Interviewer: The target is epoxyqueuosine reductase QueH from Atribacterota: MSKPQLLLHACCGPCAAGVYEELEKEGWEVTFLFYNPNIHPYDEYCRREENFYRYIETTGQRGITPFPYQPMDYFQSISSEINRCNGCYRLRLKKVAEWGKKNSFQYFSTTLTISPYQNQKNIFLVGEQIANNVDMIFLKKNFQPLYRNSRDRSIELNLYRQKYCGCLFSLWEGDKKRIWKFLFGQKPS

The starting design is a 67-residue minibinder: QTRAEQEKELLEMALNIFLKSLGIDPSVKASIVYDEDDDDYYVEYSGDDLTEEEIKEKLKEKYDKYL

This is the structural model for those sequences.
Amino acid sequence: MSKPQLLLHACCGPCAAGVYEELEKEGWEVTFLFYNPNIHPYDEYCRREENFYRYIETTGQRGITPFPYQPMDYFQSISSEINRCNGCYRLRLKKVAEWGKKNSFQYFSTTLTISPYQNQKNIFLVGEQIANNVDMIFLKKNFQPLYRNSRDRSIELNLYRQKYCGCLFSLWEGDKKRIWKFLFGQKPS
Amino acid sequence: QTRAEQEKELLEMALNIFLKSLGIDPSVKASIVYDEDDDDYYVEYSGDDLTEEEIKEKLKEKYDKYL
């Protein structure tokens, strides 16, 4: 019997590198899908997209970027949410699932759950809701135990290791001195 | 629309969402302005019946709460 196919949202190259071996060992044929309209500024997006392709080319894994960079979709998705990250999860996972359904995938998941800083419970809830809506199966995987492997594989493969989740809000929340300078460090009067 | 104009719009949108999340007066708007003399960008604030200095003082108050 052929291996079951898994469409896996890749939030970054290091995350993909960190989870692949465990999923292969479990018998999955993995296709990575990079879709991250949350990443700002554009130069950071380009760096992460290039790094995803570096991982794919170096390892020979299957990886795709089927959607153009459209960051306005991100701002629209978070504008109606009390918790912006839930809107971000919903946007990305919905696009992955819809593409997967159209392209004959039955299973989808996300590398987002590798991070101890993400809300895994909400990711699972959002993923299951989307799966029911599009008639797919969301594979609930706790990838947190592979967080260190992500780092180790990234060093081995010389991959870019990001310093914030990807959105400007996460950058600003994580580096208060940087945002202070931007907000208040204006031209001397 | 150029790339620089698109990035400026996105940064302004993010900034104004951030101000709302801190509870800043809803009439307040932040704009990013290029200064030809310094060849650099800065943030301008405007709001209903508020001076820019009043807006910055309130923003510093709200922001310092998270330091």
């Amino acid at each position: 019997m052929s291996k079951p196919q898994l469409l896996l949202h890749a939030c970054c190259g290091p995350c993909a590198a960190g989870v692949y071996e465990e999923l292969e060992k479990e018998g999955w044929e993995v296709t990575f899908l990079f879709y991250n309209p949350n990443i700002h500024p554009y130069d950071e997006y380009c760096r992460r997209e290039e790094n995803f392709y570096r991982y794919i080319e170096t390892t020979g894994q299957r990886g795709i970027t089927p959607f153009p960079y459209q960051p306005m979709d991100y701002f629209q998705s978070i504008s109606s949410e009390i918790n912006r990250c839930n809107g971000c999860y919903r946007l990305r996972l919905k696009k992955v699932a819809e593409w997967g359904k159209k392209n004959s995938f039955q299973y989808f998941s996300t590398t987002l759950t590798i991070s101890p800083y993400q809300n895994q419970k909400n990711i699972f809830l959002v993923g299951e809701q989307i799966a029911n809506n599009v008639d797919m199966i969301f594979l609930k995987k706790n990838f947190q135990p592979l967080y260190r492997n992500s780092r180790d594989r990234s060093i081995e493969l010389n991959l870019y290791r990001q310093k914030y989740c990807g959105c400007l809000f996460s950058l600003w929340e994580g580096d208060k001195k940087r945002i202070w300078k931007f907000l208040f460090g204006q031209k001397p009067s | 629309q150029t790339r620089a104009e698109q990035e400026k719009e996105l940064l302004e949108m993010a900034l104004n969402i951030f101000l709302k999340s801190l509870g800043i007066d809803p009439s307040v708007k932040a704009s990013i302005v290029y200064d030809e003399d310094d060849d650099d960008y800065y943030v301008e604030y405007s709001g209903d019946d508020l001076t820019e200095e009043e807006i910055k003082e309130k923003l510093k108050e709200k922001y310092d709460k998270y330091l």

Where do they meet?

Designer: All the structures and binding changes here are computed, not measured. The binder's first helix lies against target Y42, P71, M72, F75, F169 and W172, a largely aromatic surface. Its two strands reach target F182 and L183, and its second helix meets target K176, I179, W180 and F184. Each design mutates the best binder so far, the reference.

Interviewer: Would the R3K, I17V design bind more weakly than the reference, or more strongly?

Designer: Far more weakly, the model predicts. In the first helix, R3 rests on target Y42, and I17 on target F75 and F169. Valine may be too short to cover those rings, but there is no reliable pose, and either mutation could be responsible.

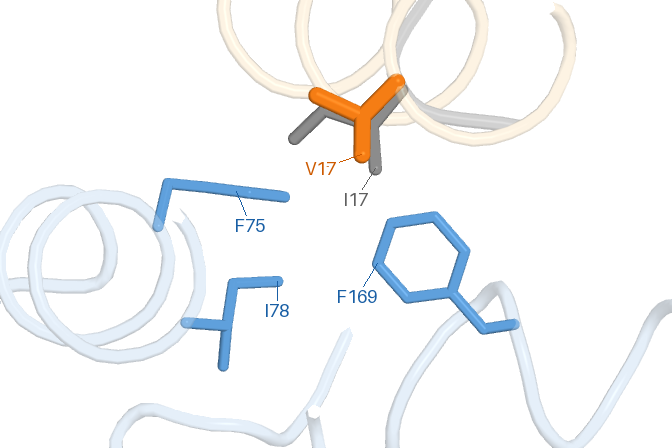
I17V overlaid on the reference pose near target F75, I78 and F169, with the old side chain gray, the new orange and target residues blue. In every panel, a dashed line is a polar contact in that particular model; the description keeps to bonds found in a majority of the models.

Interviewer: Is R3L with V43Q an improvement or a regression?

Designer: A predicted regression. Besides replacing the arginine beside target Y42, it puts a polar amide on the second strand, where V43 touches target F182. That may suit the ring poorly, though the new contacts are uncertain.

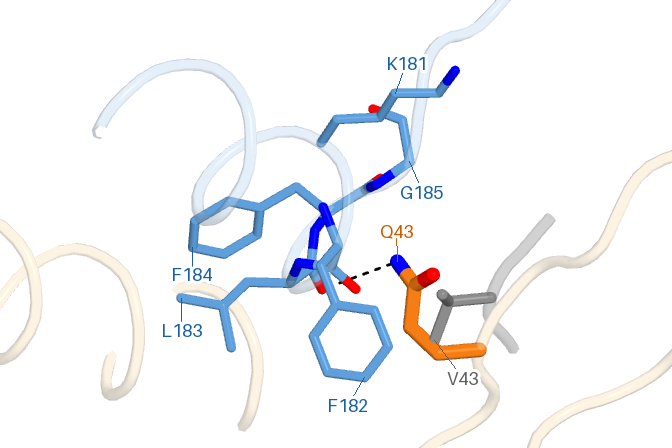
V43Q beside target F182, L183 and F184.

Interviewer: What happens to affinity with K56R?

Designer: Predicted affinity holds steady, so the reference stays. K56, in the second helix, only grazes target F184, while arginine lies against target Q186. Binder Y63 trades target I179 for F184, and binder I32 leaves target F182, so gains and losses may cancel.

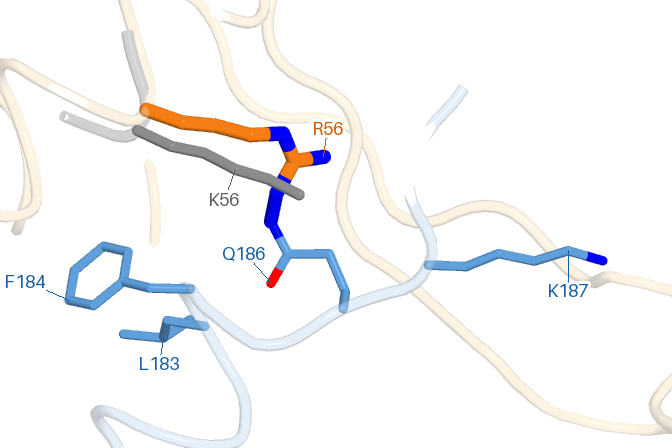
K56R near target F184 and Q186.

Interviewer: Imagine a design differing only by E7P. How would its affinity compare?

Designer: It is expected to be lower. Binder E7 leans on target Y42, and the mutant cannot be placed confidently. Proline lacks a backbone amide hydrogen, so it may disturb the first helix.

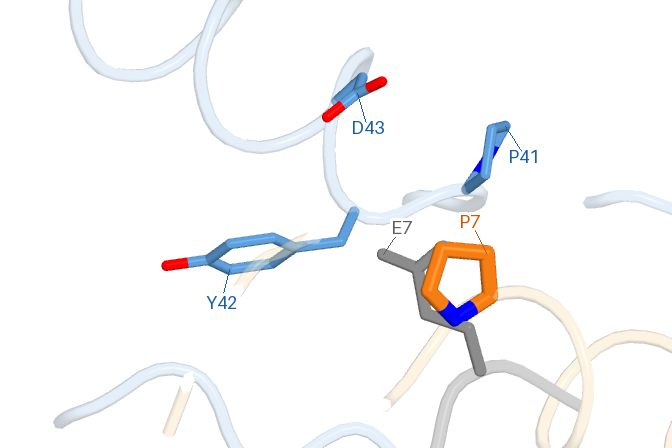
E7P beside target P41, Y42 and D43.

Interviewer: Does L11W with V43W hurt binding?

Designer: Yes, in the prediction. Binder L11 touches target W172 and F182, and binder V43 shares F182. Two tryptophans might crowd that spot, but no dependable structure confirms it.

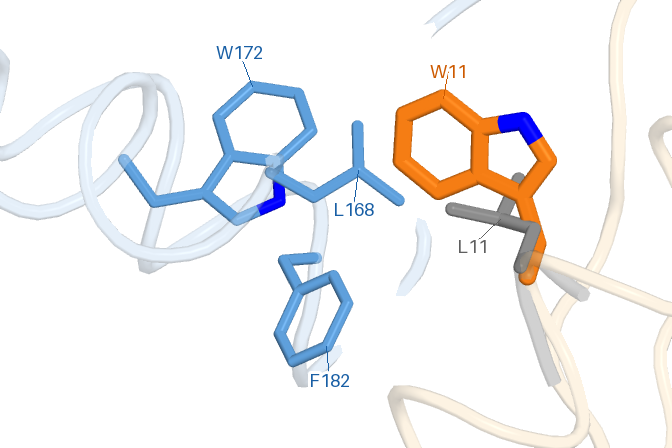
L11W near target L168, W172 and F182.

Interviewer: Would I17R with K56Q bind any differently?

Designer: Yes, more weakly as modelled, with no settled pose. Binder K56 hardly reaches target F184, so I suspect the charge replacing I17 against the target's nonpolar F75 and F169, though the two effects aren't separated.

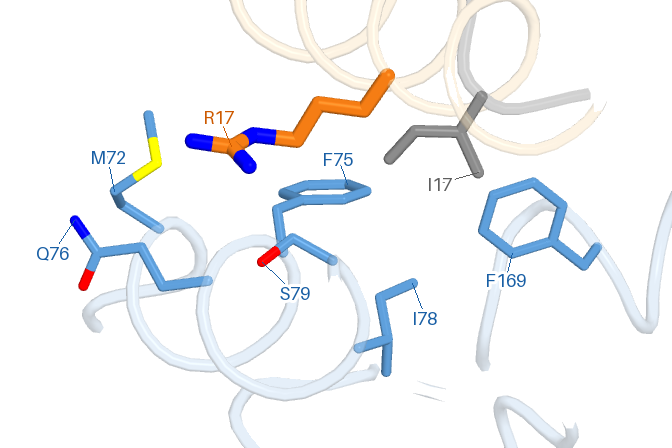
I17R near target F75, I78 and F169.

Interviewer: Would I32Y be weaker or stronger?

Designer: Weaker, by prediction. I32, on the first strand, sits against target F182. Tyrosine's larger, rigid side chain may not fit there, although its placement is unresolved.

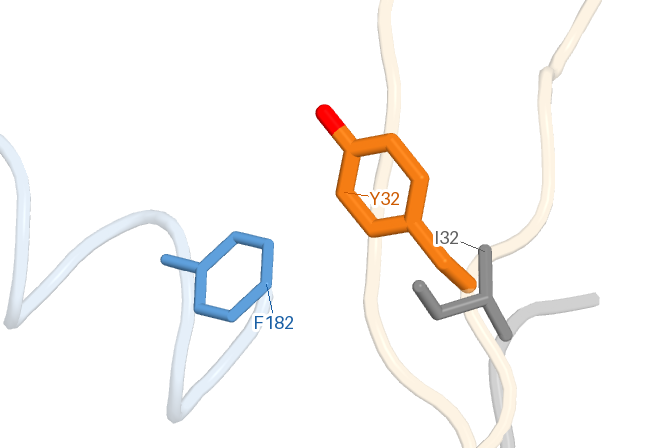
I32Y beside target F182.

Interviewer: Is E7D with L11N a step forward or back?

Designer: Neither; computed binding is on par, and the reference stays. Binder D7 shifts its packing from target Y42 to P41 and hydrogen-bonds to the Y42 backbone. Binder N11 meets target L168 instead of W172 and F182. The new contacts may offset the lost hydrophobic ones.

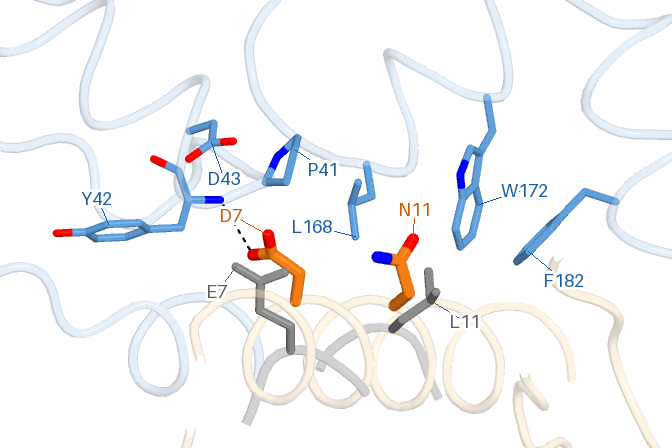
E7D and L11N with target P41, Y42, L168, W172 and F182.

Interviewer: What does L67F do to affinity?

Designer: Predicted affinity rises, and this becomes the reference. The binder's terminal leucine touches only target K176. Phenylalanine also reaches target E173 and I179, and its backbone hydrogen-bonds to K176. Binder Y66 gains a hydrogen bond to target E173. The broader ring probably seats this end of the chain better.

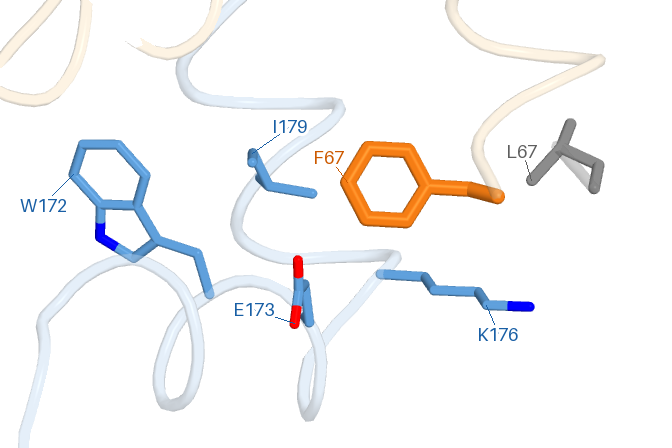
L67F, with the old binder overlaid on the new pose, near target E173, K176 and I179.

Interviewer: Suppose that reference takes V43D and L59A. How does affinity compare?

Designer: Much lower in the model. Binder V43 covers target F182, and L59, in the second helix, covers target L183 and F184. A charge and a shortened side chain could both undermine that hydrophobic packing, but no trustworthy pose emerges.

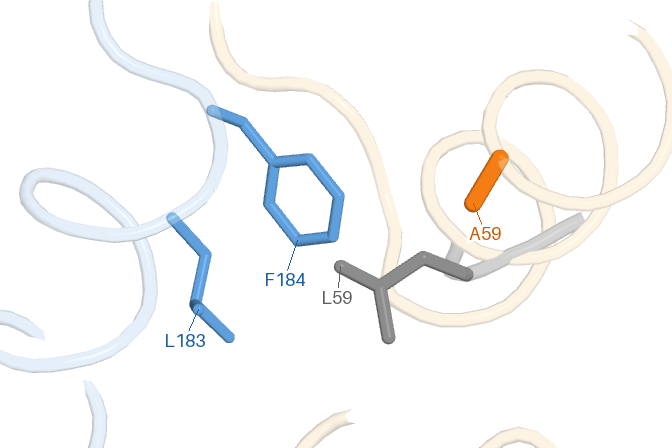
L59A overlaid on the reference pose beside target L183 and F184.

Interviewer: Does M13S with F67S hurt?

Designer: Yes, predicted binding suffers badly. M13, in the first helix, lies on target M72 and F75, and binder F67 on target E173, K176 and I179. The mutant's arrangement is unclear, but small polar serines presumably cannot cover those surfaces.

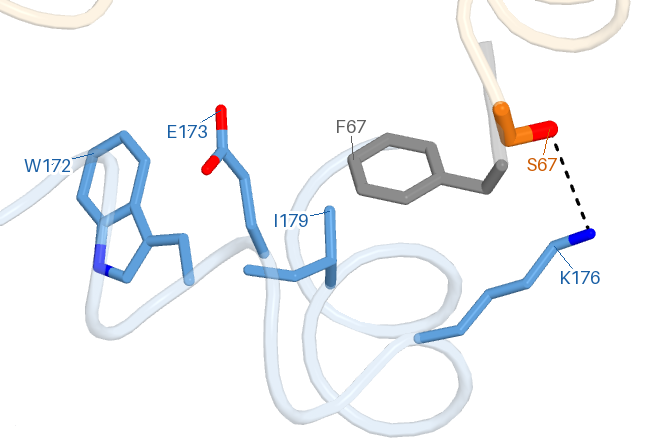
F67S near target E173, K176 and I179.

Interviewer: Would S21E with K56I change binding?

Designer: Yes, it is predicted to strengthen, and both mutations carry forward. S21, in the first helix, has no lasting contact, whereas glutamate forms a salt bridge with target R84, despite the like charge of target E173 nearby. Binder I56 keeps lysine's contact with target F184 using a wholly nonpolar side chain. Elsewhere, binder E52 pairs with target K187, and binder D35 and Y42 reach target P188. Neither mutation can take sole credit.

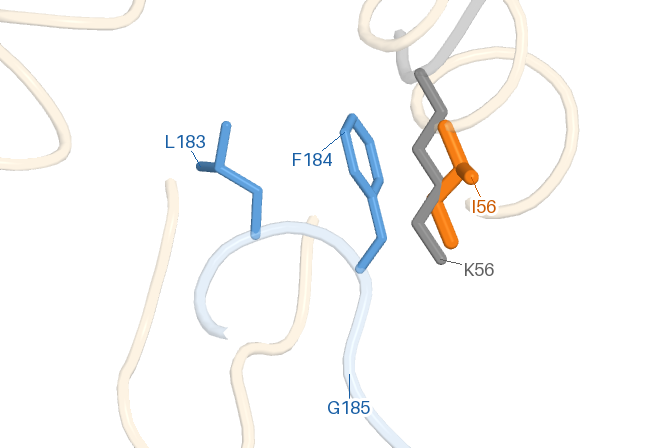
K56I beside target L183, F184 and G185.

Interviewer: Would D38F bind more weakly or more strongly?

Designer: Far more weakly, as computed. D38, in a binder loop, brushes target P188, and phenylalanine finds no stable partner. The second helix both gains and loses contacts, including binder Y63's hydrogen bond to the target K176 backbone. These shifts don't clearly explain so large a drop.

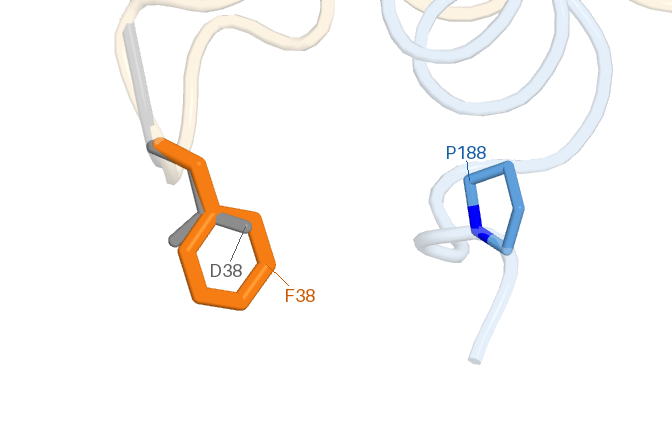
D38F near target P188.

Interviewer: Is L10V an improvement or a regression?

Designer: A predicted improvement, and the new reference. L10, in the first helix, touches target P71 and F75; valine keeps both and adds H40 and M72. Binder Q6 and E9 also reach target P71 and M72, respectively, suggesting that the smaller side chain lets the helix settle closer. Meanwhile, binder D35 replaces E52 as the partner of target K187.

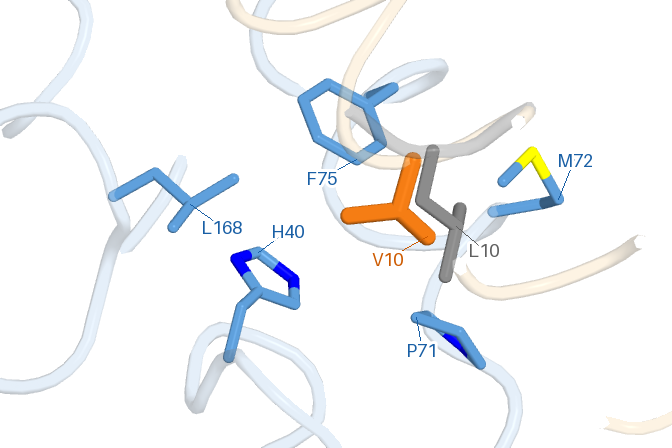
L10V among target H40, P71, M72 and F75.

Interviewer: What happens to affinity with E54Q and Y63F?

Designer: Modelled affinity rises, and both are kept. In the second helix, position 54 makes no steady contact before or after. Binder Y63 hydrogen-bonds to the target K176 backbone and touches W180 and F184. Phenylalanine gives up that bond but nestles among target K176, I179, W180, L183 and F184. Wider packing is the likelier cause, though E54Q may contribute.

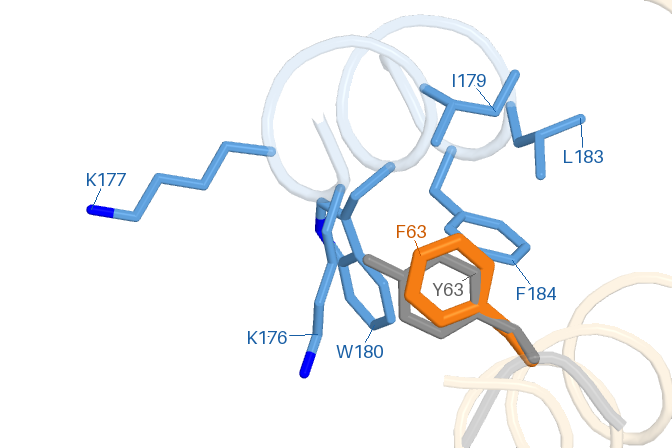
Y63F among target K176, I179, W180, L183 and F184.

Interviewer: Imagine adding only E7D and A14G. How would affinity compare?

Designer: Lower than the reference, the model says. Binder D7 keeps the hydrogen bond to the target Y42 backbone while moving its packing to P41. A14, in the first helix, fits against target F75, L168, F169 and W172, which glycine scarcely reaches. Since E7D is tolerated alongside L11N, I suspect the missing methyl group, or a more flexible helix.

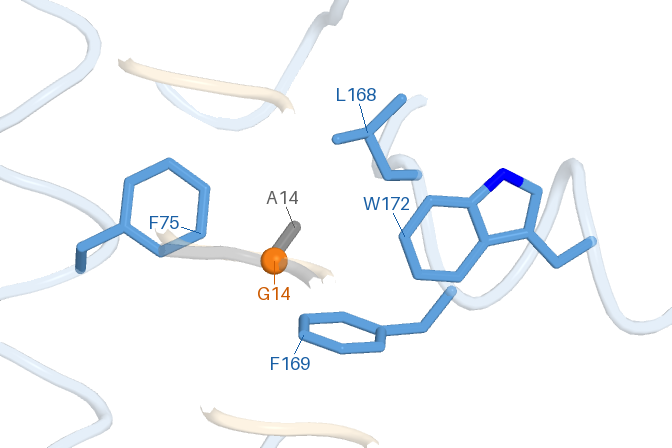
A14G facing target F75, L168, F169 and W172.

Interviewer: Does A14V hurt binding?

Designer: Yes, the predicted loss is large. Of alanine's partners, valine retains only target F75. Binder F18 also loses target W172, binder Q6 loses target P71, and binder E7 loses its hydrogen bond. The branched side chain probably wedges the helix away.

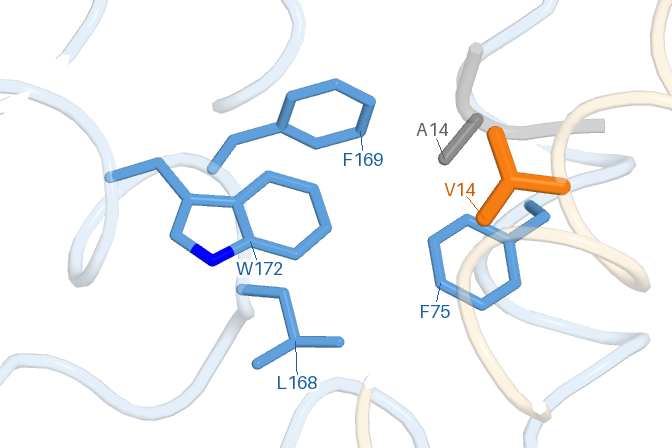
A14V facing target F75, L168, F169 and W172.

Interviewer: Which design is best overall?

Designer: The one carrying L10V, S21E, E54Q, K56I, Y63F and L67F, predicted to bind far better than the start: QTRAEQEKEVLEMALNIFLKELGIDPSVKASIVYDEDDDDYYVEYSGDDLTEEQIIEKLKEKFDKYF

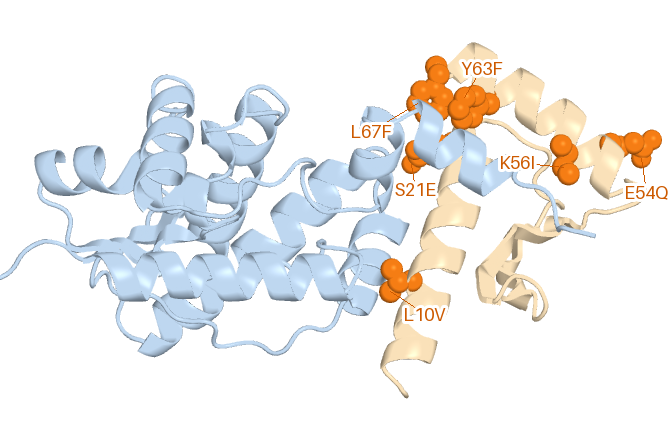
The final complex, with the target pale blue, the binder pale orange and side chains that differ from the start as orange spheres.

Interviewer: So what does this target want from a binder?

Designer: The predictions favor closely fitted hydrophobic side chains on two patches. Around target F75, F169 and W172, they favor a binder helix with compact valine at 10 and alanine at 14, flanked by nonpolar M13, I17 and F18. Along target K176 to F184, they favor binder phenylalanines at 63 and 67, supported by aliphatic I32, V43, I56 and L59. Polar partners suit the edges, with binder E7 at the target Y42 backbone and binder E21 at target R84. Several of these preferences rest on paired mutations or contacts alone.

The predictions argue against proline at binder position 7, extra bulk at 14 or 32, and phenylalanine at 38. Less certainly, they also discourage glycine at 14, polar or charged residues at 17 and 43, and small side chains at 13, 59 and 67.